Student: The target is an outer membrane protein from Ferrimonas, possibly just one domain of it.

Target sequence: MKQWICASVLAMMALPVQADTLGIYAGGGSFKGSTSGQLGSDPVDIENDLGLSDDDSGYQAYVALEHPIPLLPNIRIAAVSFDTDGSGALGSDFSFGGVTIPAGATTATSLEYQHTDITLYYELWDTGFDLDLGLTARQMDITTDIRYAAIGDLSAGQASETFDEWVPLLYGAARVDLPLTGLYAGAAIQGVGYSDSSFLDYQVRLGWTFDLVAVDLGVEVGYRVLALDLDEDDVGDLTADIDIDGVFIHGVLHF

Starting minibinder: DSRRQLKVLKTVVSKAIFFAYLIAMEELDDDEDKEEAEELYEEAMEKVEEIIDDEDGTPEDLIIVLVEYFFKVKQLLLKAKEQ

A model of the two together, with the target as the first chain:
């Protein structure tokens, strides 16, 4: 089964393909990072109180479709999945998920972060460097579960909060290719602010591609920061100041 | 771990195939070419579903479906332009 699929793809890659009808940029791979910040209205520290800074791993992928149809924007689809867990002891009383957990309580926490993006963008500049500007619709899904041990009059239990919302973001990206080397550098930023809430997502990348006849293949590495300042009165049901940042490595292709 | 990567890729691949199909339908004029574009889309999405339903399905399987679909669509668009 898999050998058939691989042979079919290799045979298709050997065919000459003109790129003036529809171009595709794709990439994906591992993200390894750290979660930090504060959770709740009377906040507790994600790293020091909940212990969430260790062993964070995730995956991300994207596909961008570029086409020559007049007036229609190009389209980028991307997704991220990132999980972290940890344990700790609360330094102060903490209200979360309808429960007030006293200072000193031992906790085990998991935080799951996912998002899917659809971005519509135009290439504003393409001489010497590339510049894209557009809008993203991001579907975000954040789940935080805190399990706590018995303490004082409080029996052991579990509290949970979720954030599951569509968020509009401004999108900007830039890329420069070093001629004759296959090397490129890029950056992207997405963000929005609303009242006491904001979403910021930025990354830088450095990549190398190998130019074949019908396709370019390569790798890229980079650093990404997801900075979320959430107020439950503005958006969703979660109050938090969450930073997720780290390094990524992707395989990439273009044709 | 592999299942999480597969979920991320399924989301991106399925949407990319769908939007590439929509772009092709906008570029094509001939009804016969549009019918071929629809058949390519249906075939690709069937393969995606088979990979997801297969206990042994892998992220690499989805990437192969995407690449195969794109080559076929680009060839169709090139052929239509030359006429």
């Amino acid at each position: 089964m898999k050998q058939w699929i691989c042979a079919s793809v290799l045979a298709m890659m050997a065919l000459p393909v003109q790129a003036d009808t529809l171009g595709i940029y794709a990439g994906g791979g591992s993200f390894k990072g750290s979660t930090s910040g504060q959770l709740g209205s009377d906040p507790v520290d994600i790293e020091n109180d909940l212990g969430l800074s260790d062993d964070d791993s995730g995956y991300q992928a994207y596909v961008a479709l570029e086409h020559p149809i007049p007036l229609l924007p190009n389209i980028r689809i991307a997704a991220v999945s990132f999980d972290t867990d940890g344990s700790g002891a609360l330094g102060s009383d903490f209200s979360f998920g309808g429960v007030t957990i006293p200072a000193g309580a031992t906790t085990a926490t998991s935080l799951e972060y996912q998002h899917t993006d659809i971005t519509l963008y135009y290439e504003l500049w393409d001489t010497g460097f590339d510049l894209d500007l557009g809008l993203t619709a991001r579907q975000m899904d954040i789940t935080t579960d805190i399990r706590y041990a018995a303490i004082g009059d409080l029996s052991a239990g579990q509290a949970s909060e979720t954030f599951d919302e569509w968020v509009p973001l401004l999108y900007g990206a830039a890329r420069v290719d070093l001629p004759l080397t296959g090397l490129y550098a890029g950056a992207a930023i997405q963000g929005v602010g609303y009242s006491d809430s904001s979403f910021l997502d930025y990354q830088v990348r450095l990549g190398w591609t190998f130019d074949l006849v019908a396709v370019d293949l390569g790798v890229e590495v980079g650093y990404r920061v997801l900075a979320l300042d959430l107020d439950e009165d503005d958006v969703g049901d979660l109050t938090a100041d969450i930073d997720i940042d780290g390094v990524f490595i992707h395989g990439v292709l273009h044709f | 771990d592999s299942r999480r990567q597969l979920k991320v890729l399924k989301t991106v691949v399925s949407k990319a195939i769908f939007f590439a199909y929509l772009i092709a339908m906008e570029e094509l004029d001939d009804d016969e070419d549009k019918e071929e574009a629809e058949e390519l889309y249906e075939e690709a999405m069937e393969k995606v579903e088979e990979i997801i339903d297969d206990e042994d399905g892998t992220p690499e399987d989805l990437i192969i479906v995407l690449v195969e679909y794109f080559f076929k669509v680009k060839q169709l668009l090139l052929k239509a332009k030359e006429q």

Tutor: All the structures and binding outcomes we discuss come from a prediction model, not from measurement.

Student: What does the first step, K72A/L77P, do to the binder?

Tutor: It gives a poorer predicted binder. In the binder's helix 3, K72 only grazes target M12, while L77 rests on target T21. Neither replacement keeps a steady contact, and binder K74 loses its hydrogen bond to the backbone of target F255. Proline may distort the helix near K74, though the pair doesn't isolate that. We keep the starting design.

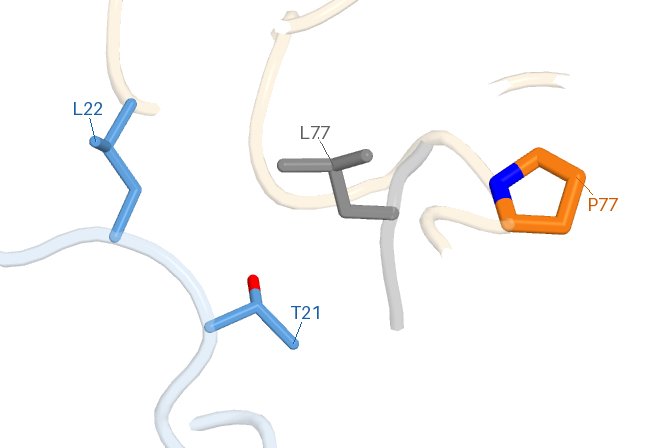
L77P near target T21 and L22, with the old side chain gray, the new one orange and target residues blue. Each close-up shows one of several predicted models, with close polar atoms joined by dashes; the text goes by what most predictions agree on, which may be fewer bonds.

Student: What about A20E/E27R, in helix 1?

Tutor: The variant is a much poorer predicted binder. R27 lies against target I69, as E27 does, and E20 reaches target L22, which alanine hardly touches. However, binder I23 loses target L22 and L65. A larger, charged residue at 20 may crowd that hydrophobic patch.

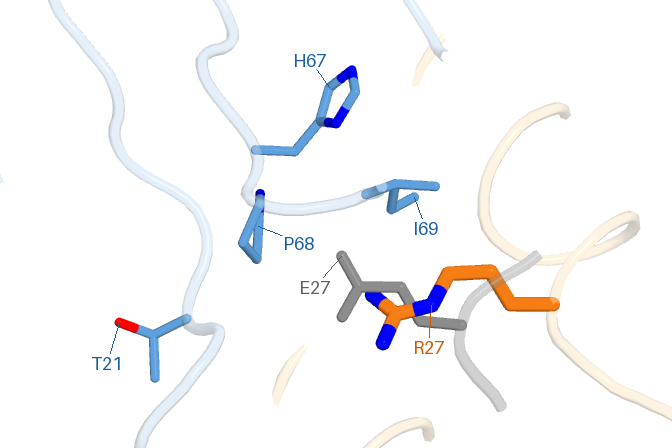
E27R beside target T21, H67, P68 and I69.

Student: And R4N/L66R?

Tutor: A far poorer predicted binder results, with no reliable pose. In the starting design, binder R4 lies against target Y59 and forms a salt bridge with target D83, which short, neutral asparagine cannot do. Binder L66 sits at the edge of target V63, an unpromising place for a charge. Either substitution could be responsible.

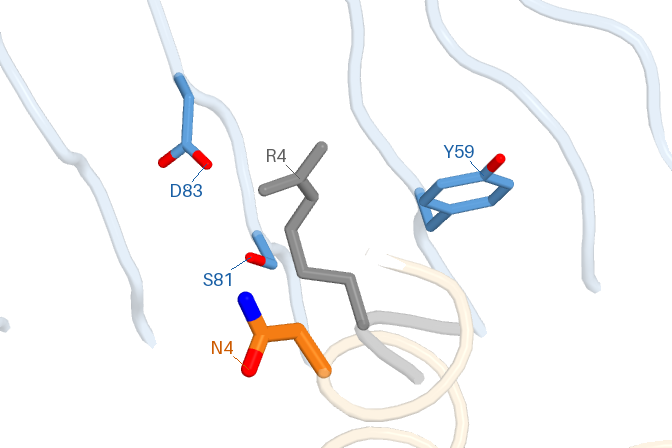
R4N overlaid on the earlier pose, with target Y59, S81 and D83.

Student: How does K15R/V67K fare?

Tutor: It is a poorer predicted binder. R15 keeps the lysine's contacts with target I77 and T116, and K67 still meets target F255, as valine does. But binder F71 and K74 stop packing against F255, so the new charge at 67 may unsettle this nonpolar cluster.

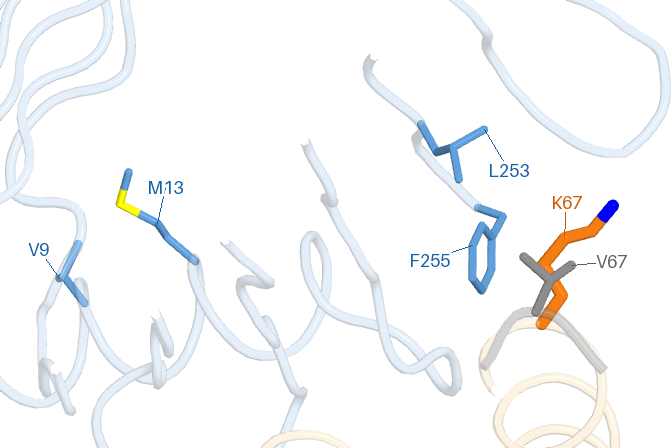
V67K among target V9, M13, L253 and F255.

Student: What happens with L66R/F70M?

Tutor: This is a much poorer predicted binder, and its placement is uncertain. Binder F70 normally nestles among target L22, I24, L65 and F255, a hydrophobic hollow that flexible methionine may fill less well. L66R has now appeared in both variants without a reliable pose, which makes it suspect too.

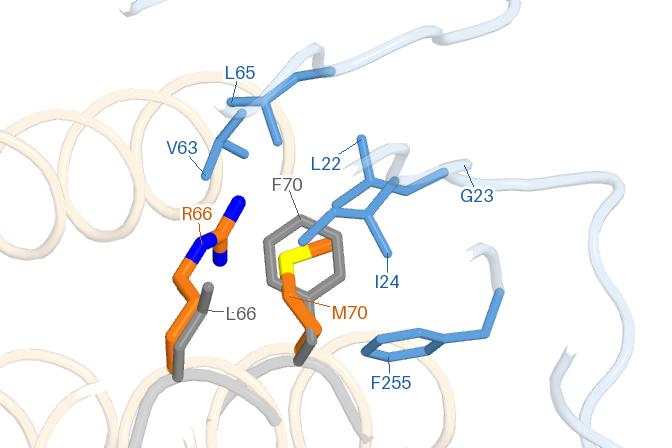
F70M and L66R overlaid on the earlier pose, with target L22, G23, I24, V63, L65 and F255.

Student: And V67M/F71Y?

Tutor: As a predicted binder it is about equal to the starting design, which we retain. M67 trades target F255 for target M12 and L253. Y71 keeps the phenylalanine's contacts with target M12 and F255, exchanging M13 for L15. This region seems to tolerate rearrangement when hydrophobic and aromatic character remain.

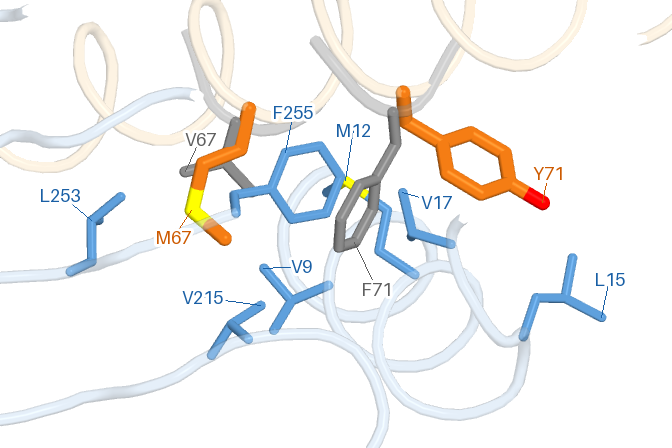
F71Y and V67M among target V9, M12, L15, V17, V215, L253 and F255.

Student: What comes of V8I/F19L?

Tutor: A far poorer predicted binder, in a shifted pose. Binder V8 originally sits on the target's strands at Y59, Q60, A79 and S81, whereas I8 lands on target T116, Q139 and W166. Binder F19 spans target I75, I77 and I118, but leucine holds only I75. Binder R4 also switches its salt bridge from target D83 to D164. Losing the broad ring may let helix 1 slide, although the valine changes as well.

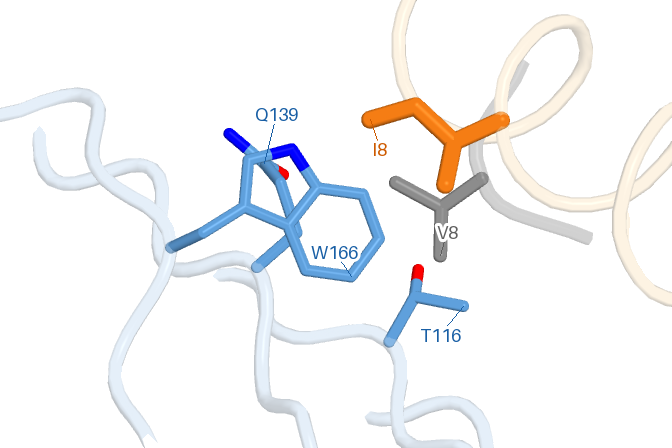
V8I with target T116, Q139 and W166, the old binder overlaid on the new pose.

Student: How about E27W/K74M?

Tutor: That makes a much poorer predicted binder, with no trustworthy pose. Tryptophan adds bulk where binder E27 meets target I69. Binder K74 lies along target V17, L22 and F255 and hydrogen-bonds to the backbone of the latter two. Methionine can imitate lysine's nonpolar stem, but lacks its hydrogen-bonding amino group.

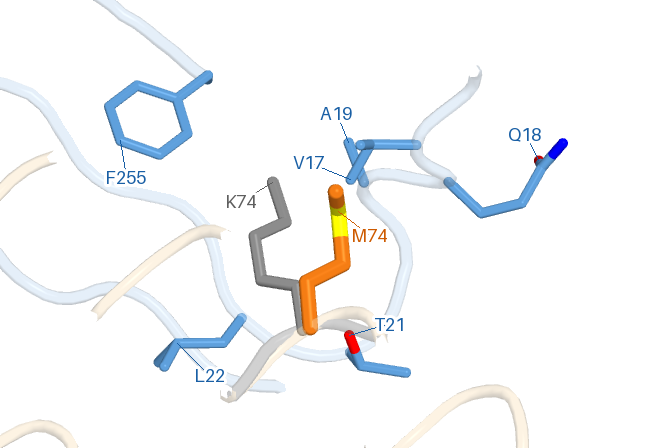
K74M overlaid on the earlier pose, with target V17, Q18, A19, T21, L22 and F255.

Student: And T58W/K74M?

Tutor: Again the variant is a far poorer predicted binder that cannot be placed reliably. Binder T58 is in a loop with no steady target contact. That points to the shared K74M and its missing hydrogen bonds, though tryptophan could have an effect of its own.

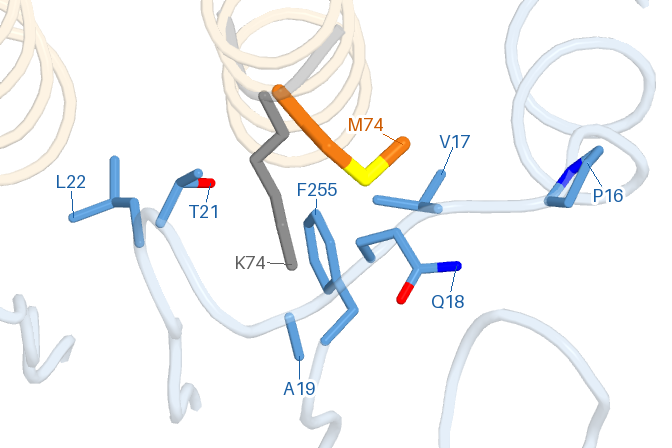
K74M overlaid on the earlier pose, with target P16, V17, Q18, A19, T21, L22 and F255.

Student: What does D1E/Q75F do?

Tutor: It yields a much poorer predicted binder, without a dependable pose. Binder D1, at the chain's tip, only brushes target Y59, and binder Q75 skims target P16 and V17. Such marginal contacts don't explain the result.

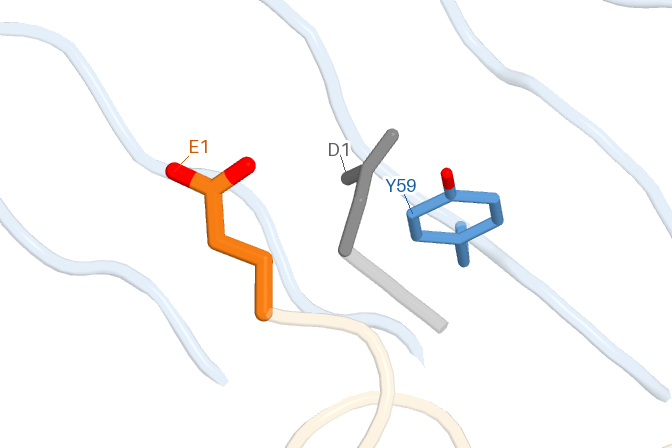
D1E overlaid on the earlier pose, beside target Y59.

Student: What about Q5I/L77F?

Tutor: The pair produces a far poorer predicted binder. Binder I5 lies against target Y59, like the glutamine, but F77 scarcely reaches target T21, and binder I23 loses target L22 and L65. The rigid ring may fit this edge less well than leucine, but I can't separate the substitutions.

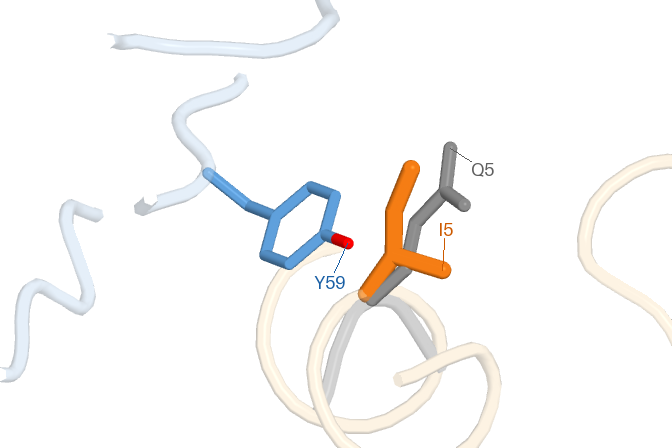
Q5I beside target Y59.

Student: And K74P/Q75R?

Tutor: It is a much poorer predicted binder, with no settled pose. Proline removes the binder lysine's hydrogen bonds to target L22 and F255 and probably disrupts helix 3. Arginine adds charge near target P16 and V17. The result fits an important role for K74 without proving it.

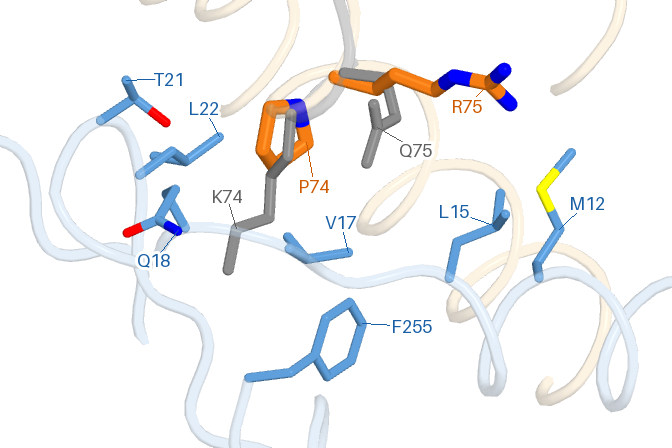
K74P and Q75R overlaid on the earlier pose, with target M12, L15, V17, Q18, T21, L22 and F255.

Student: How does F19L/L77M turn out?

Tutor: As a far poorer predicted binder whose pose is uncertain. Both replacements are hydrophobic, but leucine offers less surface to target I75, I77 and I118, and methionine lacks leucine's branched shape beside target T21. Shape may matter as much as hydrophobicity.

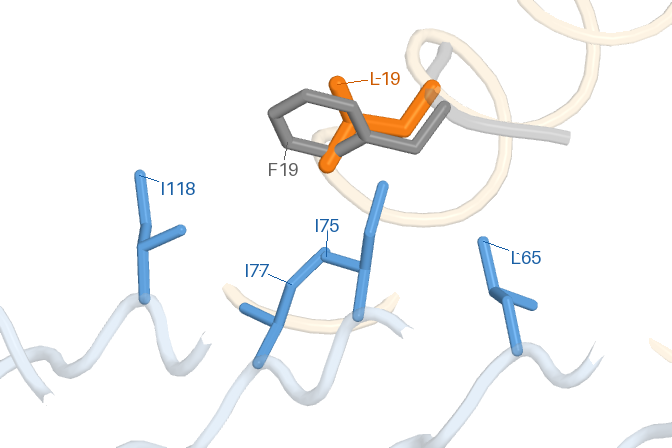
F19L with target L65, I75, I77 and I118.

Student: And E27D/L77E?

Tutor: This too is a much poorer predicted binder. The shorter D27 nearly loses target I69, and E77 only grazes target T21 and L22. Both sites probably benefit from nonpolar surface that these acidic side chains don't supply. The starting design remains the best design so far.

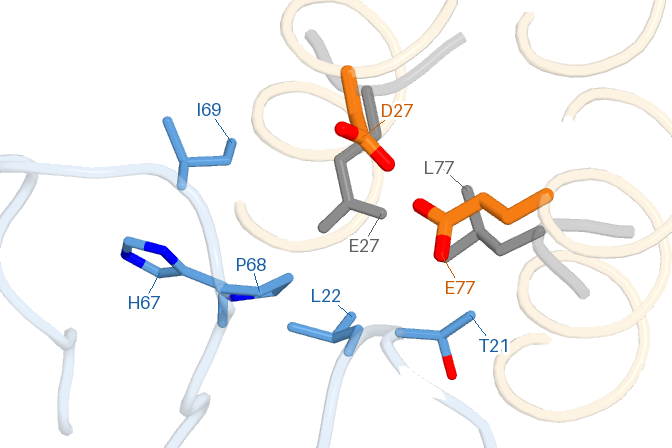
E27D and L77E with target T21, L22, H67, P68 and I69.

Student: What happens with Q5E/E26I?

Tutor: We get a better predicted binder, and both substitutions carry forward. Binder E5 stays on target Y59, and I26 stays on target I69. Isoleucine plausibly suits that hydrophobic loop residue better than glutamate does. Still, no new contact appears, and binder V8 loses target S81, so the cause is uncertain.

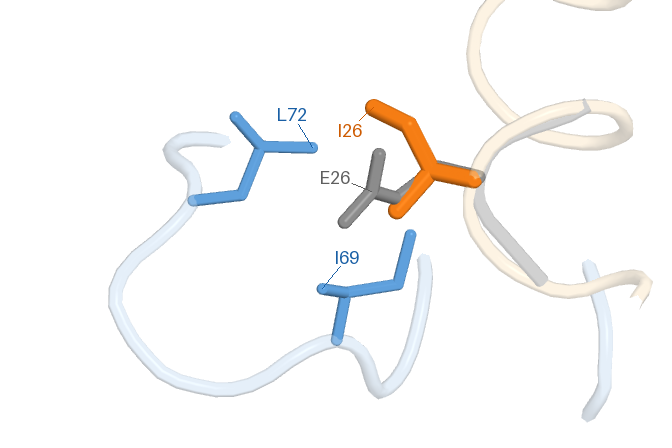
E26I beside target I69 and L72.

Student: What does adding A20G/E27Y do?

Tutor: It gives a better predicted binder than Q5E/E26I alone and becomes the best design so far. Y27 puts an aromatic ring against target I69, while G20 barely meets target L65. Binder I26 now also reaches target L72, and binder L66 settles onto target V63. Removing the side chain at 20 may let the helices sit closer, or tyrosine may cover the loop better.

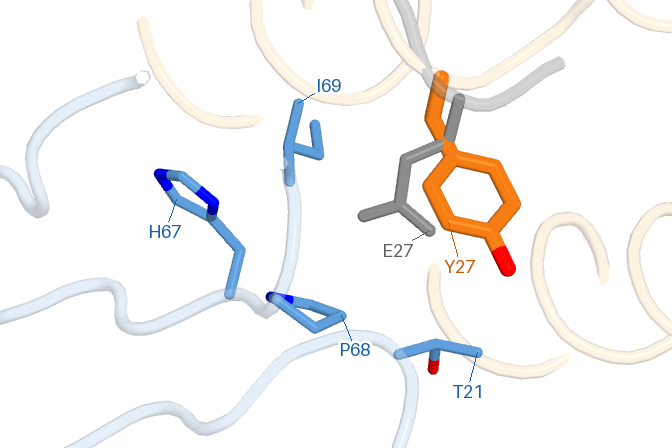
E27Y beside target T21, H67, P68 and I69.

Student: And V8I/L9Y on top of that?

Tutor: It is neither a better nor a poorer predicted binder to any clear degree, so we don't keep it. I8 holds target Y59, Q60 and A79, with V80 replacing S81. Binder L9 only skims target A61, whereas Y9 lies against target G28 and A61 and hydrogen-bonds to the G29 backbone. Binder I23 loses target H67, perhaps offsetting that. Since I8 fits here, F19L looks the likelier cause of the earlier shift.

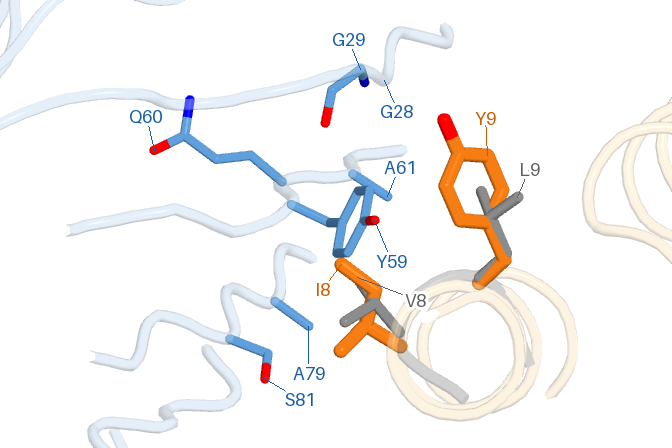
V8I and L9Y with target G28, G29, Y59, Q60, A61, A79 and S81.

Student: What about A16L/D54L?

Tutor: Against the best design so far, it is a far poorer predicted binder and adopts a different pose. Binder A16 sits on target V63, but L16 ends up on target I75. In a binder loop, L54 loses the aspartate's faint contact with target M1. Leucine is probably too bulky where helix 1 lies so close to the strands.

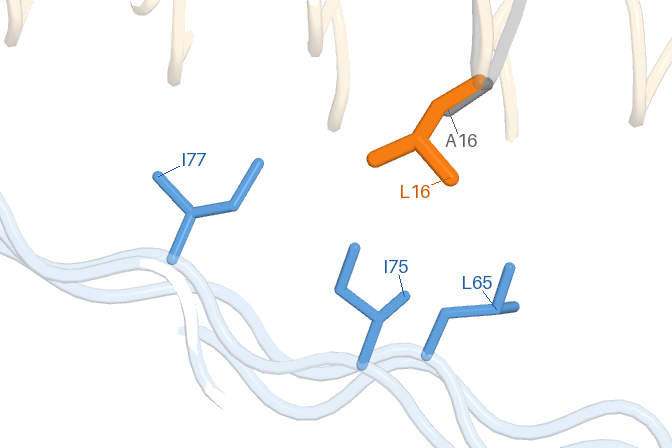
A16L with target L65, I75 and I77, the old binder overlaid on the new pose.

Student: Which design comes out best overall?

Tutor: The one carrying Q5E/A20G/E26I/E27Y. It is a much better predicted binder than the start, with a confidently modelled interface.

Final sequence: DSRRELKVLKTVVSKAIFFGYLIAMIYLDDDEDKEEAEELYEEAMEKVEEIIDDEDGTPEDLIIVLVEYFFKVKQLLLKAKEQ

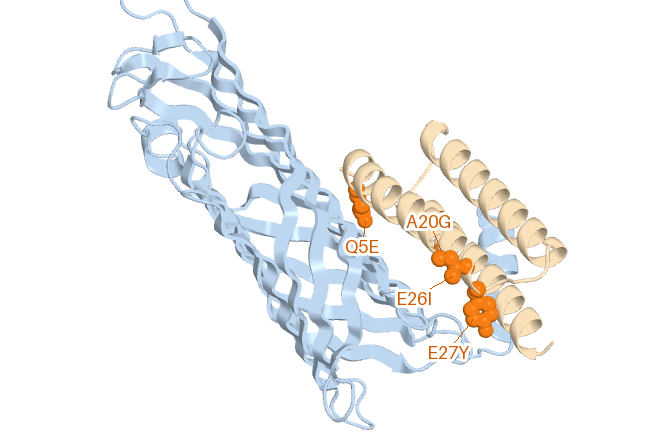
The final complex, with the target pale blue, the binder pale orange and side chains that differ from the start as orange spheres.

Student: So what does this target want from a binder?

Tutor: The predictions favor two helices covering a largely hydrophobic surface, with polar anchors at its edges. Because substitutions come in pairs, each position's role is an inference.

On binder helix 1, they favor R4 pairing with target D83, compact nonpolar residues at 8 and 12 on the strands, and small ones at 16 and 20. Binder F19 covers target I75, I77 and I118, and binder I23 meets target L22, L65 and H67. Isoleucine at 26 and tyrosine at 27 suit the target loop around I69.

On binder helix 3, they favor hydrophobic residues at 66 and 67, aromatic rings at 70 and 71 around target F255, and leucine at 77 against target T21. Binder K74 supplies hydrogen bonds to the backbone of target L22 and F255.

They disfavor replacing binder K74 or L77, shrinking F19, enlarging position 16, putting charge at 20, 66 or 67, and placing proline in helix 3.